# An antibody Fv against a halobacterial dehydrogenase

A tryptophan on a β-strand is the landmark of this site on a dehydrogenase from Halobacteria. It shares the surface with other aromatic side chains, several arginines and loops rich in acidic residues.

Target sequence, possibly one domain of the protein: MTVESLAEREGWRAEDFAARVHYQGEGDRYSVEYYAPSDCILYWKVKGDGETAVPVGRETVPDPLRERVRIDLEAAGIDPAVEGRSL

Starting Fv: VH: EVQLVESGGGLVQPGGSLRLSCAASGFTFNLSAMNWVRQAPGKGLEWVGQILKINGVATTHYAESVKGRFTISRDDSKNSLYLQMNSLKTEDTAVYYCARGKLPRYYNLTYWGQGTTVTVSS VL: DIVMTQTPLSLSVTPGQPASISCKSSQSLVDDWGDNYLNWVLQKPGQSPQRLIYEASNRASGVPDRFSGSGSGTDFTLKISRVEAEDVGVYYCMQSYSAPTFGQGTKLEIK

The predicted pose of the binder on its target:
């Protein structure tokens, strides 16, 4: 339900038990992942090689992605409180 | 230096069981989706399954050919990955590799081990 | 499952000559960044597989620049500009968009 519902939102892609959305800023890439088994959100800052990523807090992710994630979670029926969780 | 070392392979009869281990070092094991891949003699590569653990919750995913017979587990305190193989068939004969999927990519298989050989034969 | 079709399955090349291997996927491997989840893996004789190319065109660390990958979506190519004796082995394309699947392999030999 939650992964599939979220994957119906623009830009989100389902990947096994997770849904993921990507954002390309001016100099940085960000990837946001909802992981259904633990009901948590992971925020990744993706480095220039496209493969190296560092987990970051929600506050590091820029708008409009930060606000879009909340909107998409709510539209998919996912409790917004999940946004405070990390690895 | 990244190292993945498989062990536990051997000769087993059809219907038997075998447990493989993979010892990992040189990377942050808990930031990895760990995979098993096999190669039958003279054949190509076949993904077997994966274990991913995020926020304390482990999830496993298997190829159809092994579902219900194989179980993947991990012990993050020992940087170890395991493959329990039950109800073995002759078509399970292969070299088994462990391979790292570095988060956030689950399947990128950035590093491969040396392999351990399983032979299922009467 | 995403089916990976690789051609040719066998290739015999004179040293110093180019080689080209094609890989086609049954569905698109591109994400919304435009990155292609297509990898090339080399298995040299008696060795375990090792990653050669990731994201269709990026060389893994230590891979000589005579190896290049190209393509997008469903059609991908690996090229070796000048084949050397150390390049012998079996080349696999592998999708990492989902649970990995591999092409049948291309055996490269020196003639």
């Amino acid at each position: 339900m939650t992964v599939e519902s979220l994957a119906e939102r623009e830009g989100w892609r389902a990947e096994d038990f997770a849904a993921r959305v990507h954002y390309q800023g001016e100099g940085d890439r960000y990837s946001v992942e909802y992981y259904a088994p633990s009901d948590c959100i992971l925020y990744w800052k993706v480095k220039g090689d496209g493969e190296t990523a560092v987990p970051v807090g929600r506050e590091t992710v820029p708008d409009p992605l930060r606000e879009r994630v909340r909107i998409d979670l709510e539209a998919a029926g996912i409790d917004p409180a999940v946004e405070g969780r990390s690895l | 230096e990244v190292q993945l070392v498989e062990s536990g392979g051997g000769l087993v009869q059809p219907g038997g069981s075998l447990r493989l281990s993979c010892a990992a070092s040189g990377f942050t094991f808990n930031l990895s989706a760990m995979n098993w891949v096999r190669q039958a003699p003279g054949k190509g590569l076949e993904w077997v399954g994966q274990i991913l653990k995020i926020n304390g919750v482990a999830t496993t995913h298997y190829a159809e050919s092994v579902k219900g017979r194989f179980t993947i587990s991990r012990d993050d305190s020992k940087n170890s990955l395991y493959l329990q193989m039950n109800s073995l068939k002759t078509e399970d004969t292969a070299v088994y590799y462990c391979a790292r999927g570095k988060l956030p990519r689950y399947y990128n298989l950035t590093y491969w081990g040396q392999g351990t050989t399983v032979t299922v034969s009467s | 499952d995403i089916v990976m079709t690789q051609t040719p399955l066998s290739l015999s090349v004179t040293p110093g000559q180019p080689a080209s291997i094609s890989c086609k996927s049954s569905q698109s491997l591109v994400d919304d960044w435009g990155d292609n989840y297509l990898n090339w893996v080399l298995q040299k004789p008696g060795q375990s597989p090792q990653r050669l190319i990731y994201e269709a065109s990026n060389r893994a660390s230590g891979v000589p620049d005579r190896f290049s990958g190209s393509g997008s979506g469903t059609d991908f190519t690996l090229k070796i500009s000048r084949v050397e004796a150390e390049d012998v082995g079996v080349y696999y394309c592998m999708q990492s968009y989902s649970a990995p699947t591999f092409g049948q392999g291309t055996k490269l030999e020196i003639k």

Numbering is sequential along each chain. Nothing here was measured: the structures were predicted, and each effect on binding was inferred from how the prediction model rated the interface.

In the starting model, heavy-chain Leu103 and Pro104 of CDR-H3 lay against that tryptophan, target Trp44. CDR-H2 covered target Tyr35 and Pro37, while light-chain Trp33 rested on target His22 and its neighbours. A script chose the mutations, applying them each round to the best design so far, the reference.

## The acidic loop around target Gly50

In round 1, heavy-chain R105E left predicted affinity about the same and was not kept. This CDR-H3 arginine had hydrogen-bonded to the backbone of target Gly50, whereas glutamate only grazed target Arg20. Tolerance of a charge reversal suggested that the positive charge was dispensable.

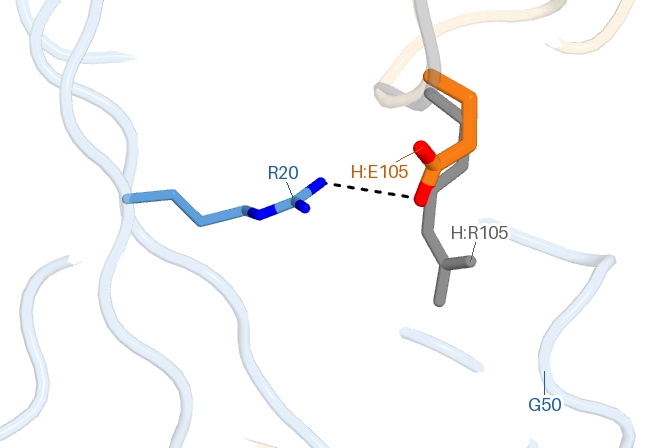
Heavy-chain R105E with target Arg20 and Gly50, showing the old side chain in gray, the new one in orange and target residues in blue. Only one of the repeated predictions is pictured each time, with dashes for its possible hydrogen bonds; the discussion ignores those that don't recur across predictions.

Round 2, light-chain N58R, gave a predicted gain and became the reference. The CDR-L2 asparagine had scarcely reached target Asp49. Arginine lay against it and hydrogen-bonded to the backbone of target Gly48, while light-chain Tyr54 gained a bond to the backbone of target Asp49. A long cationic side chain plausibly suited this acidic loop.

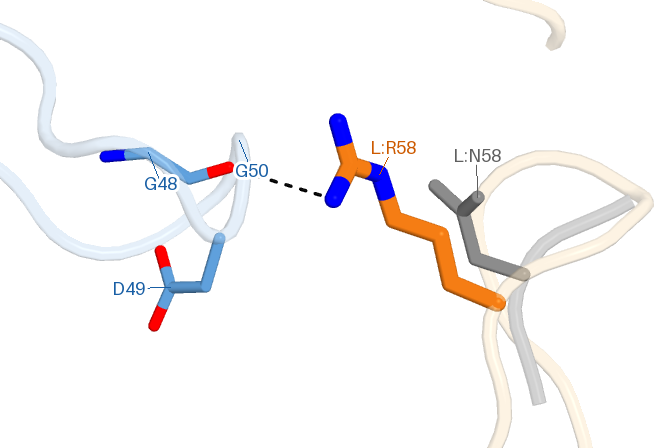
Light-chain N58R with target Gly48, Asp49 and Gly50.

## The aromatic strands and their borders

Heavy-chain N30D, in round 3, was disfavored by the calculation and dropped. This CDR-H1 position went from no consistent contact to a glancing one with target Leu87, too little to explain the loss.

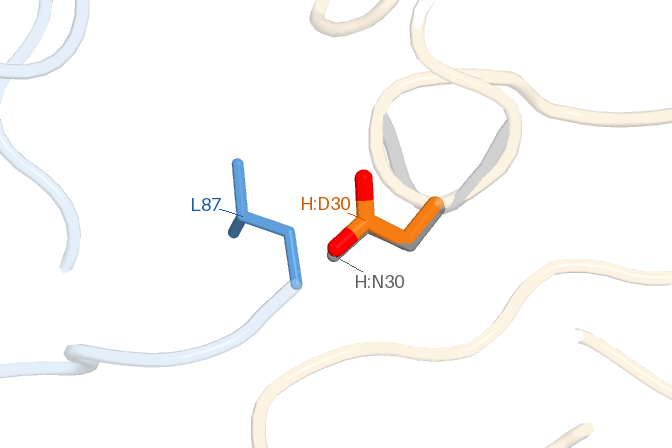
Heavy-chain N30D with target Leu87.

Round 4 combined heavy-chain N55H, T59L and L103I with light-chain W33M, for a large predicted loss, and was discarded. The Fv could no longer be placed reliably. In the reference, heavy-chain Asn55 was peripheral, Thr59 hydrogen-bonded to target Tyr35, and Leu103 met target Trp44. Light-chain Trp33 spanned target His22, Arg29, Tyr30 and Val46. Losing the hydroxyl or the broad indole may have mattered, but no mutation was isolated.

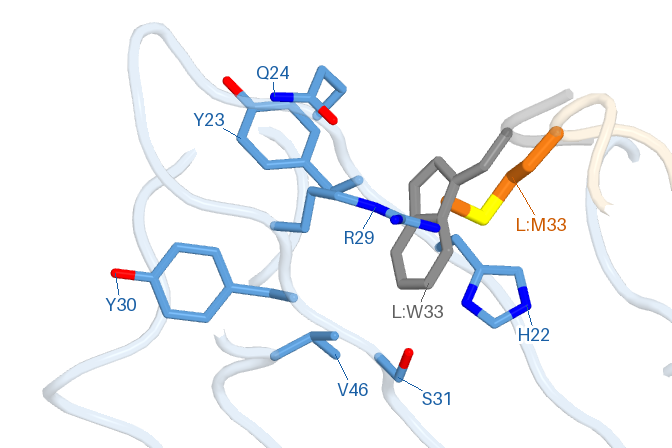
Light-chain W33M with target residues including His22, Arg29, Tyr30 and Val46.

Predicted affinity was lower with heavy-chain I54V in round 5, so isoleucine stayed. Valine preserved the CDR-H2 contacts with target Tyr35, Leu42 and Ser38 but fell short of target Leu87. Heavy-chain Tyr106 also lost its hold on target Glu33, so the cost may have been partly indirect.

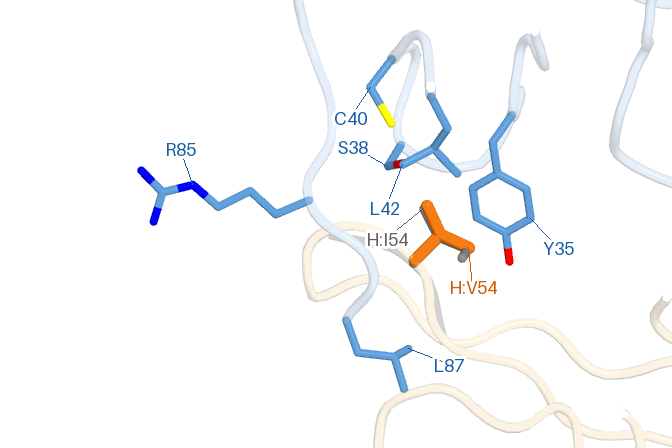
Heavy-chain I54V with target residues including Tyr35, Ser38, Leu42 and Leu87.

## CDR-H3 and the surrounding loops

In round 6, the predicted effect of heavy-chain R105T was strongly negative, and it was rejected. Arginine had bonded to the backbone of target Gly50, but threonine yielded no dependable complex to inspect. Since glutamate had given up both that bond and the positive charge without penalty, the β-branched threonine may instead have disturbed the loop's shape.

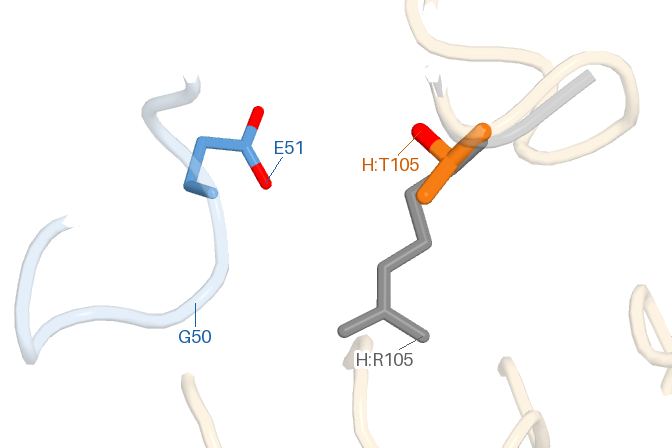
Heavy-chain R105T with target Gly50 and Glu51.

Round 7 brought heavy-chain L52M and P104V together with light-chain W33Q and R58Y, a set expected to reduce affinity sharply. It was dropped, its binding mode unresolved. Heavy-chain Leu52 had touched target Tyr35, and heavy-chain Pro104 had fitted against target Trp44 and Ala53 while its backbone bonded to target Arg20. The loss of proline's rigidity, the light-chain indole or the recently added arginine could each have contributed.

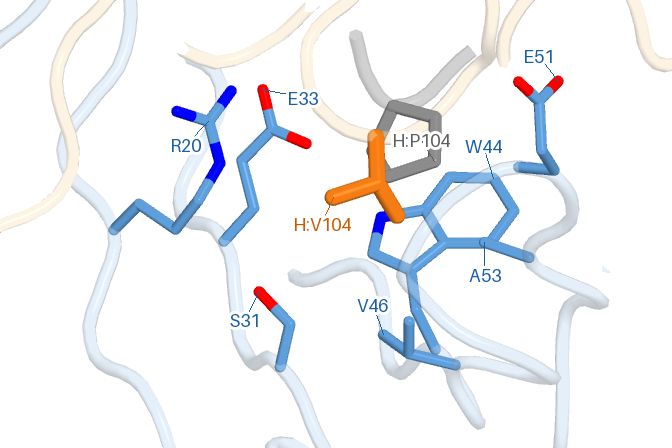
Heavy-chain P104V with target residues including Arg20, Trp44 and Ala53.

In round 8, heavy-chain V57D, K102N and Y106M with light-chain Y97L were heavily disfavored by the calculation and set aside. Again the placement was uncertain. Previously, heavy-chain Val57 had covered target Pro37 and Ser38, Lys102 had skimmed target Glu51 and Thr52, and Tyr106 had bonded to target Glu33. Light-chain Tyr97 had held target Arg13. Extra negative charge facing an acidic target was one possible cause, and the removal of aromatic rings another.

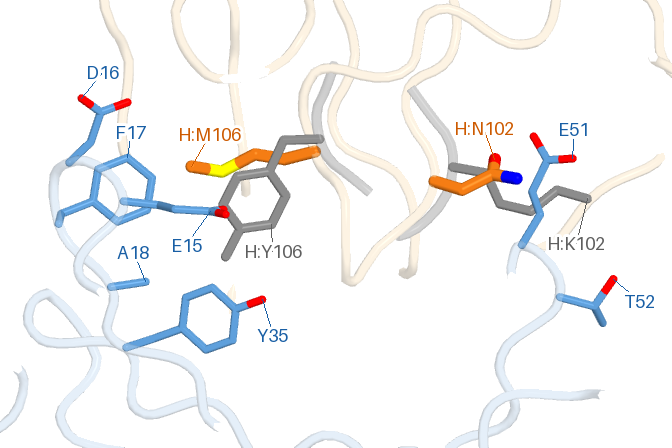
Heavy-chain Y106M and K102N with target residues including Glu15, Asp16, Glu51 and Thr52.

Heavy-chain Y106R, in round 9, was expected to enhance affinity and was carried forward. Tyrosine's hydrogen bond to target Glu33 gave way to salt bridges with target Glu15 and Asp16, a bond to the Glu15 backbone, and packing against Glu15 and Phe17. Arginine seemed to match both the charge and the shape of this target loop.

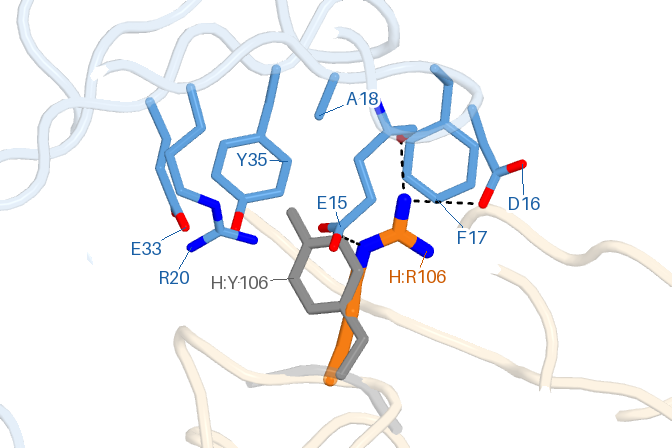
Heavy-chain Y106R with target residues including Glu15, Asp16, Phe17 and Glu33.

## The target's C-terminal tail and the CDR1 loops

Round 10 repeated heavy-chain I54V on the new reference, with essentially no predicted change, and isoleucine was retained. Both side chains rested on target Tyr35 and Leu42. Isoleucine no longer packed against target Leu87 here, which may be why shortening it now mattered little.

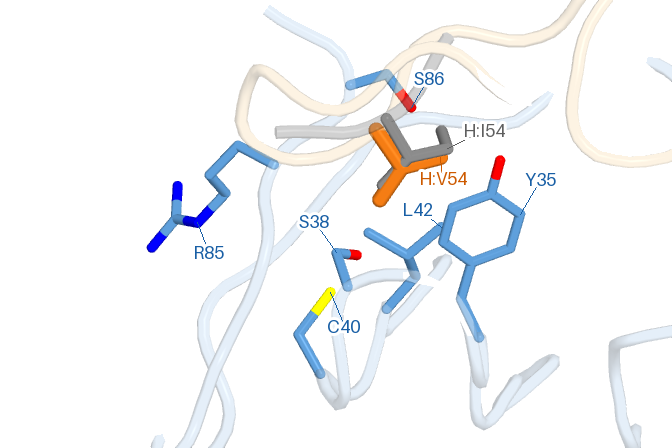
Heavy-chain I54V with target residues including Tyr35, Leu42 and Ser86.

The predicted effect of heavy-chain L31N in round 11 was neutral, and the reference stood. This CDR-H1 position merely exchanged a faint contact with target Trp44 for one with target Ser86.

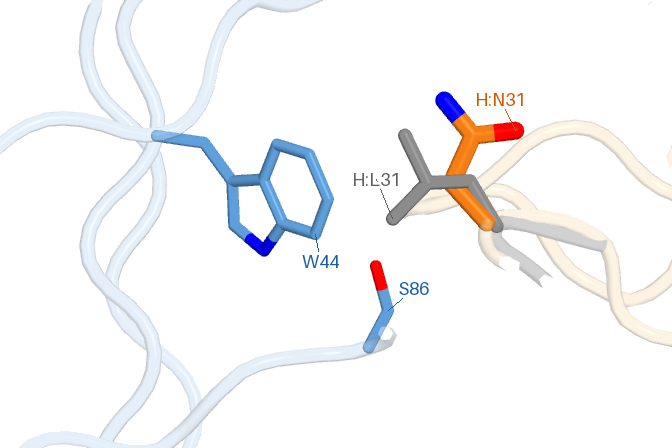
Heavy-chain L31N with target Trp44 and Ser86.

Round 12 joined heavy-chain N30D, L31N and R105Y to light-chain D31Y. Predicted affinity was higher, and all four entered the reference. Light-chain Asp31 had only brushed target His22, whereas tyrosine packed against target Arg13 and His22 and hydrogen-bonded to the target backbone at Gly11, Arg13 and Arg20.

On the heavy chain, Tyr105 bonded to the backbone of target Gly50, which arginine by then barely reached, and leaned on target Glu51. Heavy-chain Asn31 engaged target Trp44 and Ser86, heavy-chain Asp30 kept the existing contact with target Leu87, and CDR-H2 gained contacts with that same leucine. Alone in earlier backgrounds, N30D had been a predicted loss and L31N neutral, so the gain may have come from the tyrosines or from the combination.

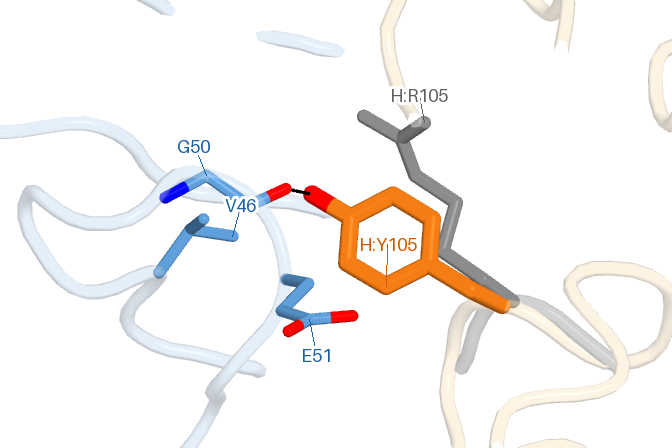
Heavy-chain R105Y with target Val46, Gly50 and Glu51.

## The charged flanks of the site

In round 13, heavy-chain Y105K left predicted affinity roughly level, and tyrosine stayed. Lysine kept the bond to the backbone of target Gly50 but lost the packing against target Glu51, while heavy-chain Lys102 gained a bond to target Thr52. An aromatic ring appeared unnecessary here.

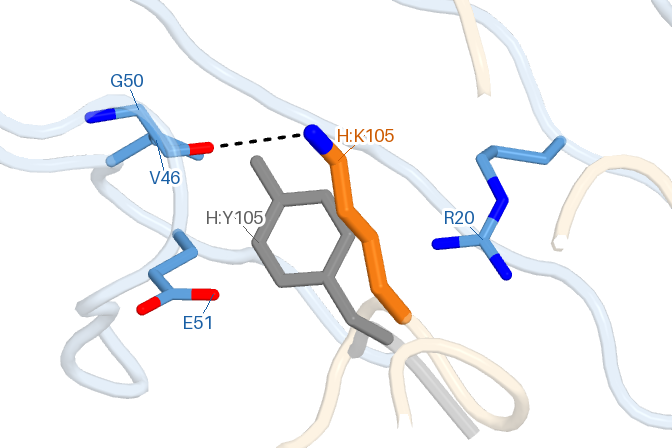
Heavy-chain Y105K with target Arg20, Val46, Gly50 and Glu51.

Round 14, heavy-chain G101S and R106K with the light-chain reversions Y31D and R58N, produced a predicted loss and was not adopted. Heavy-chain position 101 made no stable contact either way. Heavy-chain Lys106 still met target Glu15 but lacked arginine's salt bridges and its contact with target Phe17. The reversions removed the bonds those light-chain positions had made to the target backbone. Any of these losses could have been responsible.

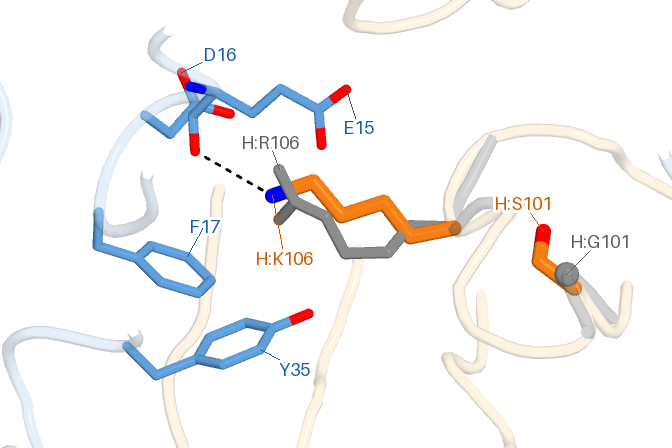
Heavy-chain R106K and G101S with target Glu15, Asp16, Phe17 and Tyr35.

With heavy-chain R106K and Y107N plus light-chain Y31Q and W33M in round 15, predicted affinity was far lower, and the reference held. Heavy-chain Lys106 kept only the salt bridge to target Asp16, and heavy-chain Asn107 lost tyrosine's bond to that residue. Light-chain Gln31 and Met33 retained their packing partners, but glutamine bonded to target Arg13 in place of tyrosine's backbone network. CDR-H1 contacts also fell away, suggesting a cumulative cost.

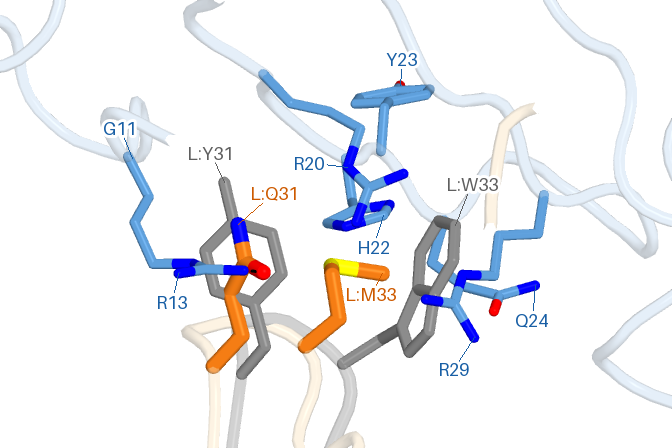
Light-chain Y31Q and W33M with target residues including Arg13, His22, Tyr23 and Gln24.

## The interface as a whole

The best design was that of round 12, with predicted affinity far above the start and a confidently modelled interface. It carried heavy-chain N30D, L31N, R105Y and Y106R, and light-chain D31Y and N58R.

Final Fv: VH: EVQLVESGGGLVQPGGSLRLSCAASGFTFDNSAMNWVRQAPGKGLEWVGQILKINGVATTHYAESVKGRFTISRDDSKNSLYLQMNSLKTEDTAVYYCARGKLPYRYNLTYWGQGTTVTVSS VL: DIVMTQTPLSLSVTPGQPASISCKSSQSLVYDWGDNYLNWVLQKPGQSPQRLIYEASRRASGVPDRFSGSGSGTDFTLKISRVEAEDVGVYYCMQSYSAPTFGQGTKLEIK

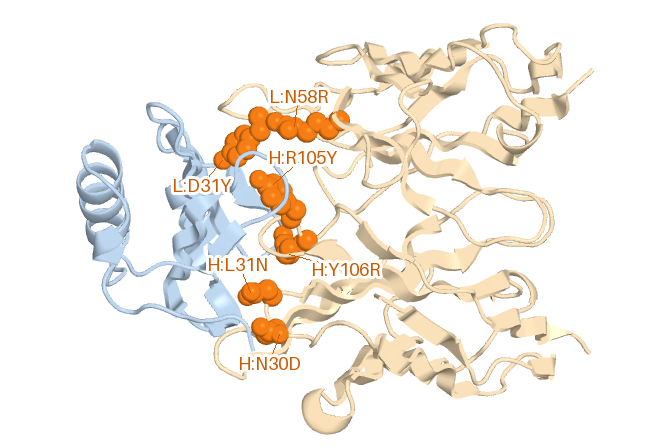
The final complex, with the target in pale blue, the Fv in pale orange and side chains that differ from the start as orange spheres.

The predictions favored arginines facing the target's acidic loops: heavy-chain Arg106 at target Glu15 and Asp16, and light-chain Arg58 at target Gly48 and Asp49. Each was supported by a single mutation. Light-chain Tyr31, reaching the backbone around target Arg13, also looked valuable, though it was only tested in combination.

The favored designs kept their nonpolar contacts, with heavy-chain Leu103 and Pro104 on target Trp44, heavy-chain Leu52 and Ile54 on target Tyr35, and light-chain Trp33 on target His22. They also kept the bond from heavy-chain Tyr107 to target Asp16. Heavy-chain position 105 accepted longer side chains of varied charge.

The calculations argued against threonine at heavy-chain 105, found no benefit in shortening heavy-chain Ile54, and disfavored replacing several established contact residues at once.